Nanobody substitutions against a caspase-1-like protein

Target, a caspase-1-like protein from Osmeridae (possibly a single domain of it): MAASELKGVRTQFVERVSKAVMDQLLDYLEDERVLITAEVEEIKEEHRQRAEKARHIIDAVLRKGDAACDKFLTSFQTIDGTLYNELQLRPRPV

Starting nanobody (VHH): DVQLVESGGGLVQPGGSLRLSCAASESIYTRSVMAWYRQGPGEQRELVAVISKGGSANYADSVKGRFTISRDNAKNMVYLLMSNLRPEDTAVYYCNRLLRGPWGQGTQVTVSS

Computed backbone of the complex, before any changes:
Amino acid sequence: MAASELKGVRTQFVERVSKAVMDQLLDYLEDERVLITAEVEEIKEEHRQRAEKARHIIDAVLRKGDAACDKFLTSFQTIDGTLYNELQLRPRPV
Amino acid sequence: DVQLVESGGGLVQPGGSLRLSCAASESIYTRSVMAWYRQGPGEQRELVAVISKGGSANYADSVKGRFTISRDNAKNMVYLLMSNLRPEDTAVYYCNRLLRGPWGQGTQVTVSS
Repeated sequence: MAASELKGVRTQFVERVSKAVMDQLLDYLEDERVLITAEVEEIKEEHRQRAEKARHIIDAVLRKGDAACDKFLTSFQTIDGTLYNELQLRPRPV
Repeated sequence: DVQLVESGGGLVQPGGSLRLSCAASESIYTRSVMAWYRQGPGEQRELVAVISKGGSANYADSVKGRFTISRDNAKNMVYLLMSNLRPEDTAVYYCNRLLRGPWGQGTQVTVSS
């Protein structure tokens, strides 16, 4: 399940994801209505440090349920396939 | 109704440079996460570069250090500056919102001596 898979990589995502990838994920998740504009603005404005921002992104997505986690993982694979593969996540259809 | 139009491709020698442009008819199309993709003959379309709404960029490993994606939101434009081009960069280049279709006609880039 997407939520369990995402939860399993939380620590490594937080440690390794770049700010550029996070900005792209946040914008995509807003466009897909996984996160509302207020949530995205809060994360961008209140969590300036990379690791703190990463924690807030992944935890917000996890709270939204399995469908939200699936959208996160699909976009993550597309945006940063190298990190995605290094975290040993299952390949997703493109 | 034209949504996105790619341009700027052409024939260039190895080591050369090109700047691709992506023009949108309305600002809503370039106020998303935007990406450049490319597809070589008989190959699958691959992601080349991604840019956030605020301008943060990420690149495929094969083009890192050689390509630069940028955007001008006031003009509804996205660009791909390609430097130090190699024959393997030969492809049709497409721009679009991330993980979205439909695709335009693209712009052909051919790198050969």

The site is largely helical. One stretch of the target carries the acidic D23, D27, E30, D31 and E32 around Q24 and Y28, and a neighbouring patch includes T74, S75, T78 and I79. The nanobody's CDR1 and CDR2 mainly face the first stretch, while CDR3 spans both. Numbering is sequential along each chain, with no antibody scheme. All structures and binding effects here come from computation, not measurement.

Round 1 makes V33H+K53H+L99S in the starting design, the first parent (the best design so far). Binder V33 rests on target D27 and Y28, binder K53 contacts target D27 and forms salt bridges with E30 and D31, and binder L99 lies against target Y28, T74, S75 and T78. The variant ranks far lower. It has no reliable pose, and the loss cannot be pinned on one substitution.

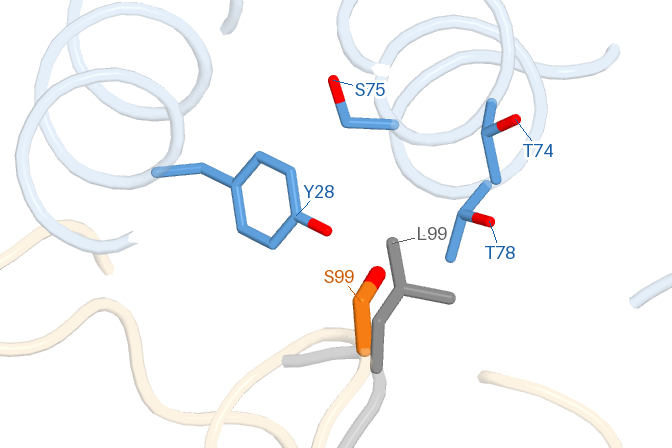
L99S laid onto the parent's pose, with the old side chain gray, the new one orange and target Y28, T74, S75 and T78 blue. Each close-up shows one of several predicted models, with close polar atoms joined by dashes; the text counts only contacts that most of the models share.

Round 2 tries R31L+S52A. In CDR1, R31 has no lasting target contact, while S52 in CDR2 sits against target D23 and Q24. This design is predicted to bind much more tightly and becomes the parent. Alanine keeps the serine's contacts. Target D31 switches its salt bridge from binder K53 to R100 and gains contact with binder S32. That rearrangement may help, though neither substitution is tested separately.

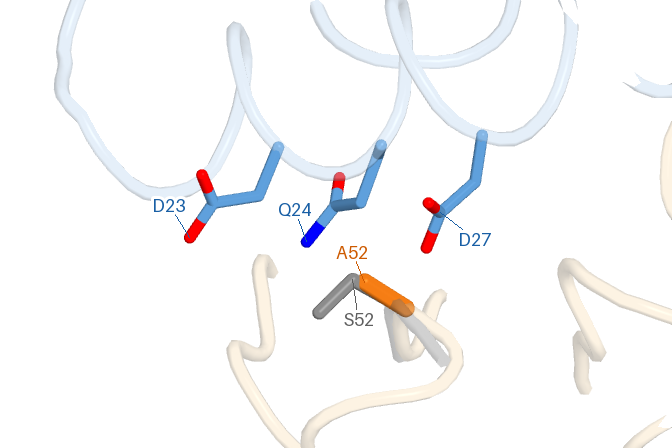
S52A beside target D23, Q24 and D27.

Round 3 is S56G+N58G+L99F. Binder S56 hydrogen-bonds to target D23 and Q24, binder N58 to the backbone of target I79, and binder L99 lies between target Y28 and T78. Predicted binding is much weaker, with no dependable pose. The glycines may cost CDR2 hydrogen bonds and rigidity, or the phenylalanine may fit poorly.

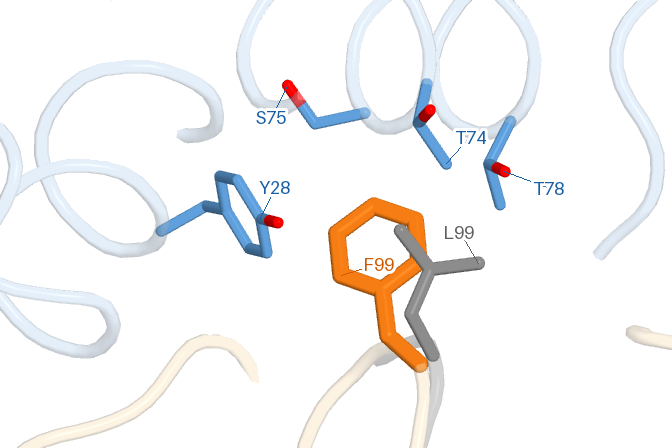
L99F beside target Y28, T74, S75 and T78.

Round 4 makes A52I alone, where the alanine touches target D23 and Q24. It ranks far below the parent. The complex cannot be modelled with confidence, and a likely reason is that a branched side chain has no room so near the helix.

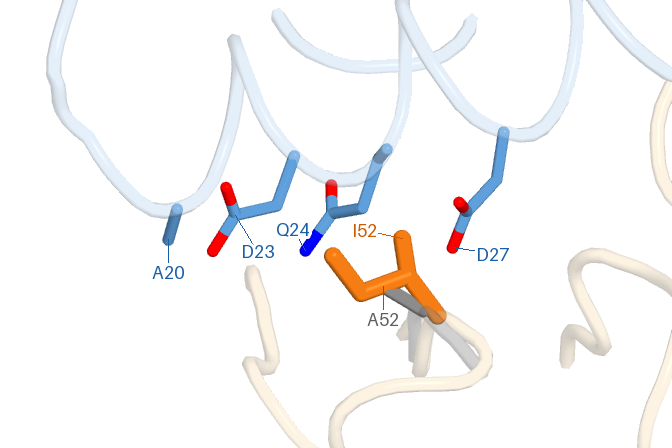
A52I laid onto the parent's pose, near target A20, D23, Q24 and D27.

Round 5 combines I28K+A52S+A57D. Binder I28, in CDR1, has no consistent contact, binder A52 meets target D23 and Q24, and binder A57 grazes target A20 and Q24. The design ranks higher, and all three substitutions carry forward. Their own contacts are unchanged, but target D31 now hydrogen-bonds to binder S32 and loses its salt bridge with binder R100. These contacts do not clearly explain the gain.

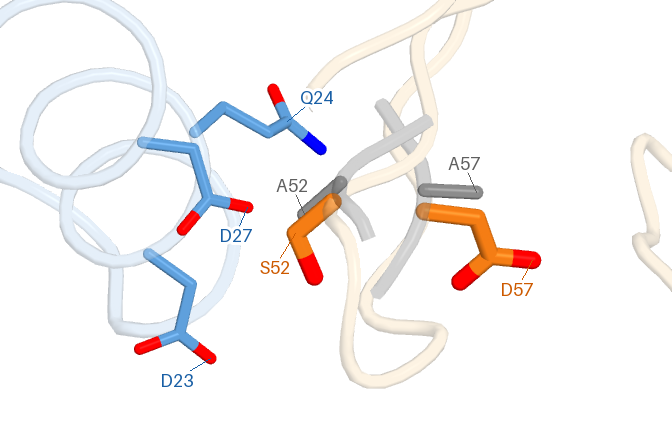
A52S+A57D with target D23, Q24 and D27.

Round 6 tests L99H, replacing the leucine that lies against target Y28, T74, S75 and T78. The variant is predicted to bind much more weakly. Histidine keeps those neighbours and adds a hydrogen bond to target T78, so the contacts leave the loss unexplained. Its rigid ring may be awkward to accommodate.

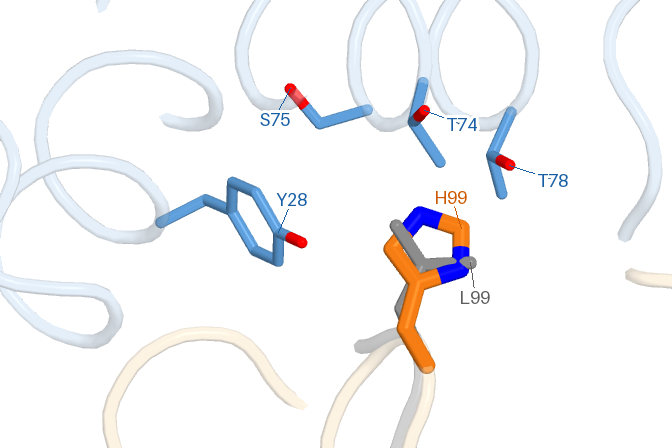
L99H among target Y28, T74, S75 and T78.

Round 7 makes V33Q in CDR1, where the valine rests on target Q24, D27 and Y28. The result ranks far lower. Glutamine hydrogen-bonds to the backbone of target Q24 but leaves Y28, while binder S32 loses its bond to target D31 and binder S52 its contact with target Q24. The new bond probably cannot repay the loss of compact nonpolar packing.

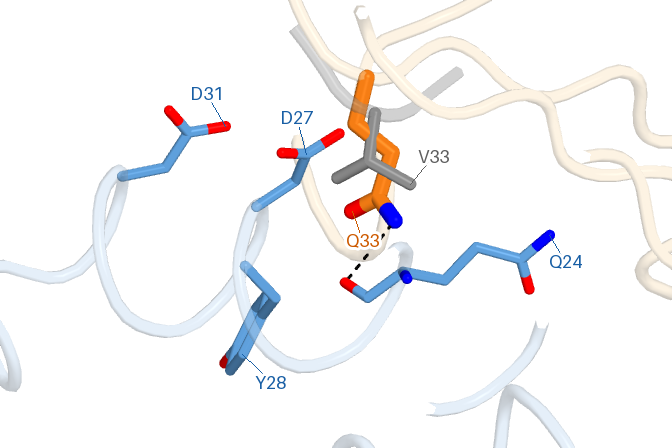
V33Q with target Q24, D27, Y28 and D31.

Round 8 pairs D57L+L99W. Binder D57 only brushes target A20 and Q24, and binder L99 occupies the surface between target Y28 and T78. Much weaker binding is predicted, and no trustworthy pose emerges. Tryptophan may be too bulky, although losing the aspartate could also matter.

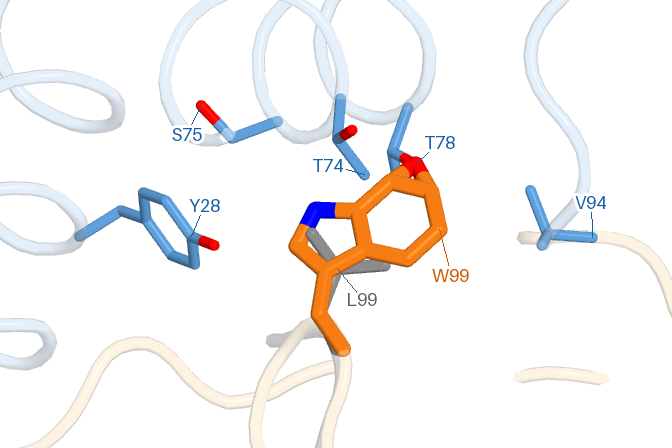
L99W near target Y28, T74, S75, T78 and V94.

Round 9 is S32G+L98Y. Binder S32 hydrogen-bonds to target D31, and L98 in CDR3 sits on target Y28 and I79. The pair ranks far lower. Tyrosine reaches target E32 and S75 and hydrogen-bonds to T78 and the T74 backbone, but the nanobody shifts. Binder V33 leaves target Q24 and D27, and binder V50 loses its backbone bond to target Q24. The larger ring, the missing serine bond or both may displace it.

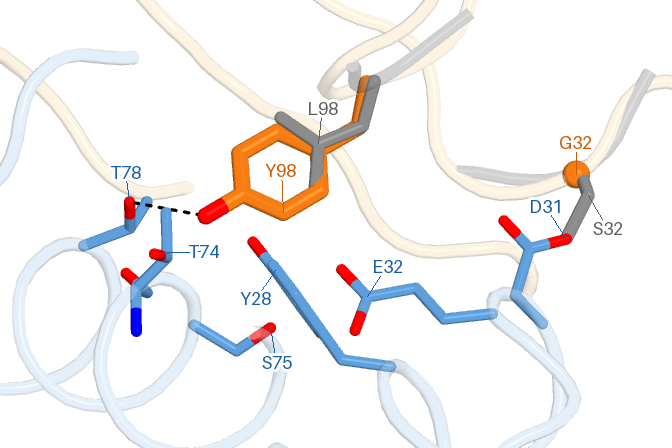
S32G+L98Y with the parent laid onto the new pose, near target Y28, D31, E32, T74, S75 and T78.

Round 10 tries S52R+D57T, changing the serine against target D23 and Q24 and the aspartate that skims target A20 and Q24. This variant is expected to bind much more weakly. Its placement is uncertain. Arginine could complement the acidic helix in charge, but is probably too large here.

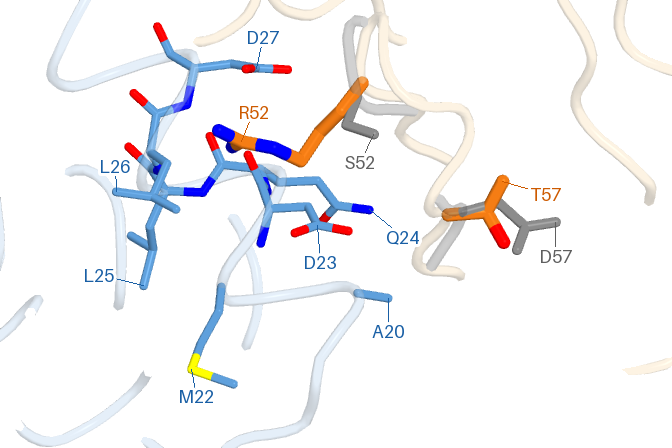
S52R+D57T laid onto the parent's pose, near target A20, D23, Q24 and D27.

Round 11 makes S32T, adding a methyl group to the side chain that hydrogen-bonds to target D31. It ranks lower than the parent. Threonine touches target D31 without that bond, and binder R100 regains its salt bridge there. The methyl may turn the hydroxyl away from its partner.

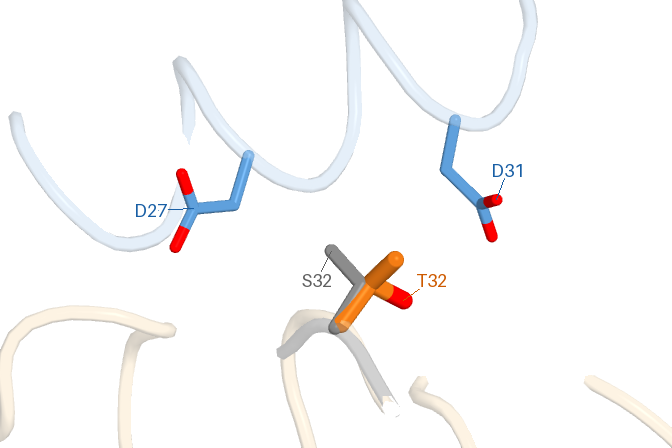
S32T beside target D27 and D31.

Round 12 tests S52N, again at the contact with target D23 and Q24. The design ranks far lower and has no well-defined pose. Together with isoleucine and arginine, this suggests a size limit regardless of polarity.

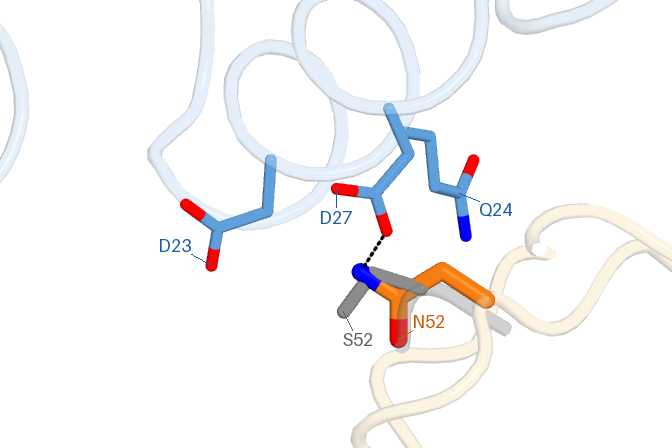
S52N beside target D23, Q24 and D27.

Round 13 combines V50L+K53N+D57Y in CDR2. Binder V50 and K53 make backbone hydrogen bonds to target Q24 and D27 respectively, the lysine also pairs with target E30, and binder D57 hardly reaches the target. Binding is predicted to be far weaker. No reliable pose is found, so crowding and the lost salt bridge both remain possible causes.

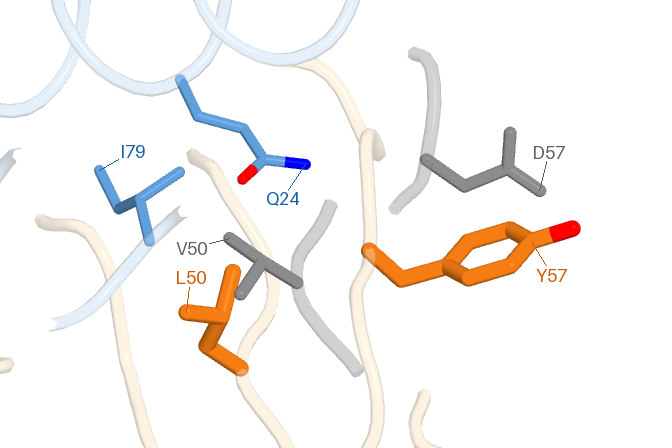
V50L+D57Y with target Q24 and I79.

Round 14 makes L99D, at the leucine lying against target Y28, T74, S75 and T78. The variant is predicted to bind more tightly and becomes the parent. Aspartate only grazes target T78 and V94, but binder L98 now reaches target T78 and binder R100 settles on target Y28. Binder N58 moves its hydrogen bond from target I79 to Q24. Vacating the leucine's place may let its neighbours fit better.

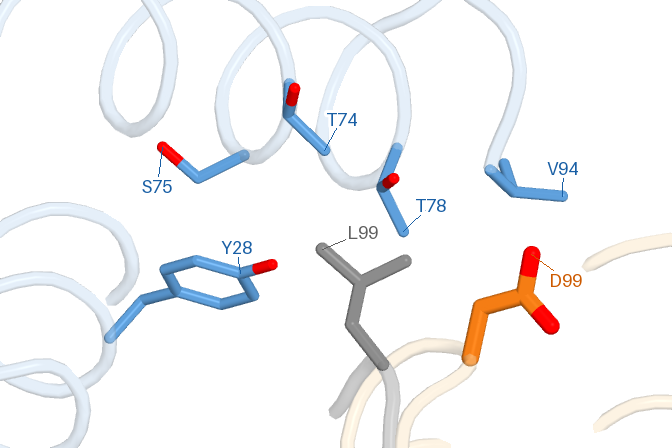
L99D near target Y28, T74, S75, T78 and V94.

Round 15 tries S52A+D99N. The serine meets target D23 and Q24, and the aspartate lightly touches target T78 and V94. This design ranks far lower. Alanine keeps the same contacts, and asparagine hydrogen-bonds to target T78. Binder N58 loses its bond to target Q24, and binder R100 its packing against target D31. Since alanine is tolerated in round 2, D99N is the likelier cause, though it is not isolated.

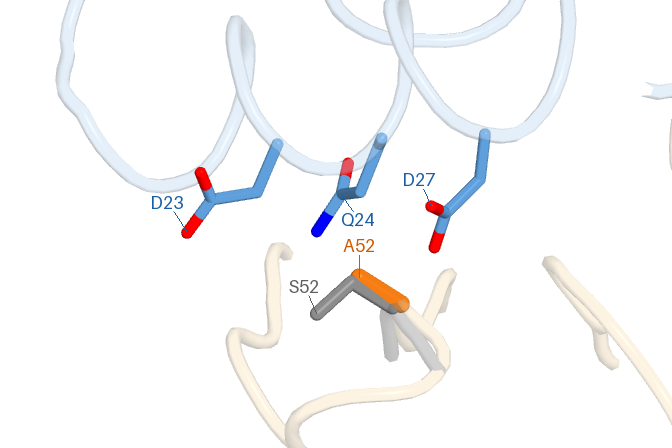
S52A with target D23, Q24 and D27.

Round 16 is D57N+R100I. Binder D57 skims target A20 and Q24, while binder R100 lies on target Y28 and forms salt bridges with D31 and E32. Much weaker binding is predicted. Isoleucine touches target Y28 and E32 but cannot pair with the acids. Binder V50 also loses its bond to target Q24, and binder L98 its contact with target T78. The missing positive charge is a plausible cause, although D57N may contribute.

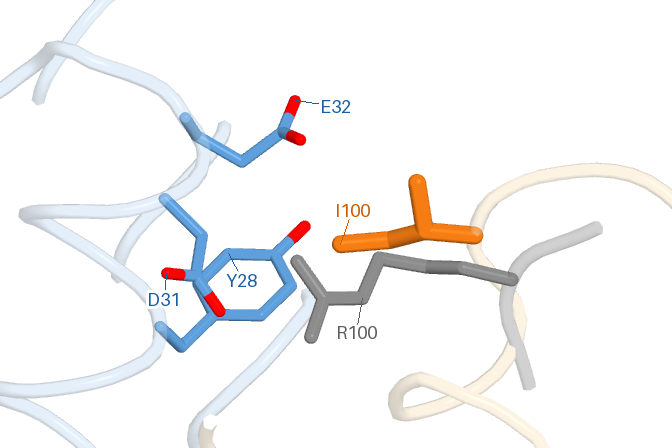
R100I with target Y28, D31 and E32.

The best design overall comes from round 14. It carries I28K+R31L+A57D+L99D, ranks far higher than the start and has a confidently modelled interface.

Final nanobody: DVQLVESGGGLVQPGGSLRLSCAASESKYTLSVMAWYRQGPGEQRELVAVISKGGSDNYADSVKGRFTISRDNAKNMVYLLMSNLRPEDTAVYYCNRLDRGPWGQGTQVTVSS

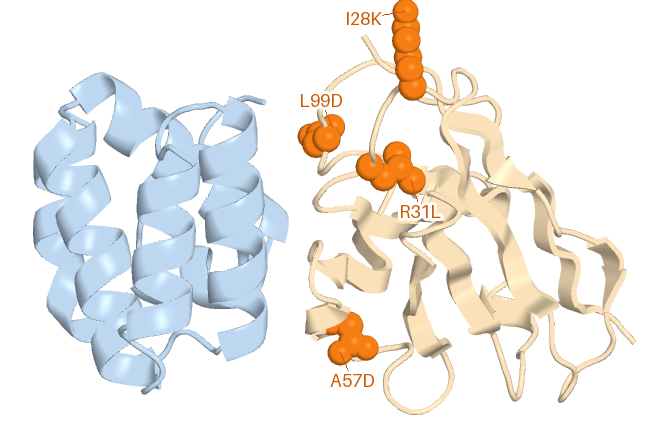
The final complex, with the target pale blue, the nanobody pale orange and side chains that differ from the start as orange spheres.

The predictions favor a binder that fits closely along the target's acidic helix. In CDR2, V50, S56 and N58 hydrogen-bond to target Q24, binder K53 pairs with target E30, and binder position 52 stays as small as serine or alanine. In CDR1, they favor serine at 32 for target D31 and compact, nonpolar valine at 33. In CDR3, L98 covers target Y28, T78 and I79, and binder R100 supplies a positive charge for target D31 and E32. Support for binder positions 50, 53, 56, 58, 98 and 100 comes only from contacts and combined substitutions. Binder K28, L31 and D57 arrive in higher-ranking combinations, but their separate roles are unknown.

At binder position 99, the favored residue is an aspartate that leaves the surface largely to its neighbours. The predictions argue against rings there, larger side chains at 52 and glutamine at 33. They also caution against judging a substitution by its new hydrogen bond, since several variants gain one and still rank far lower.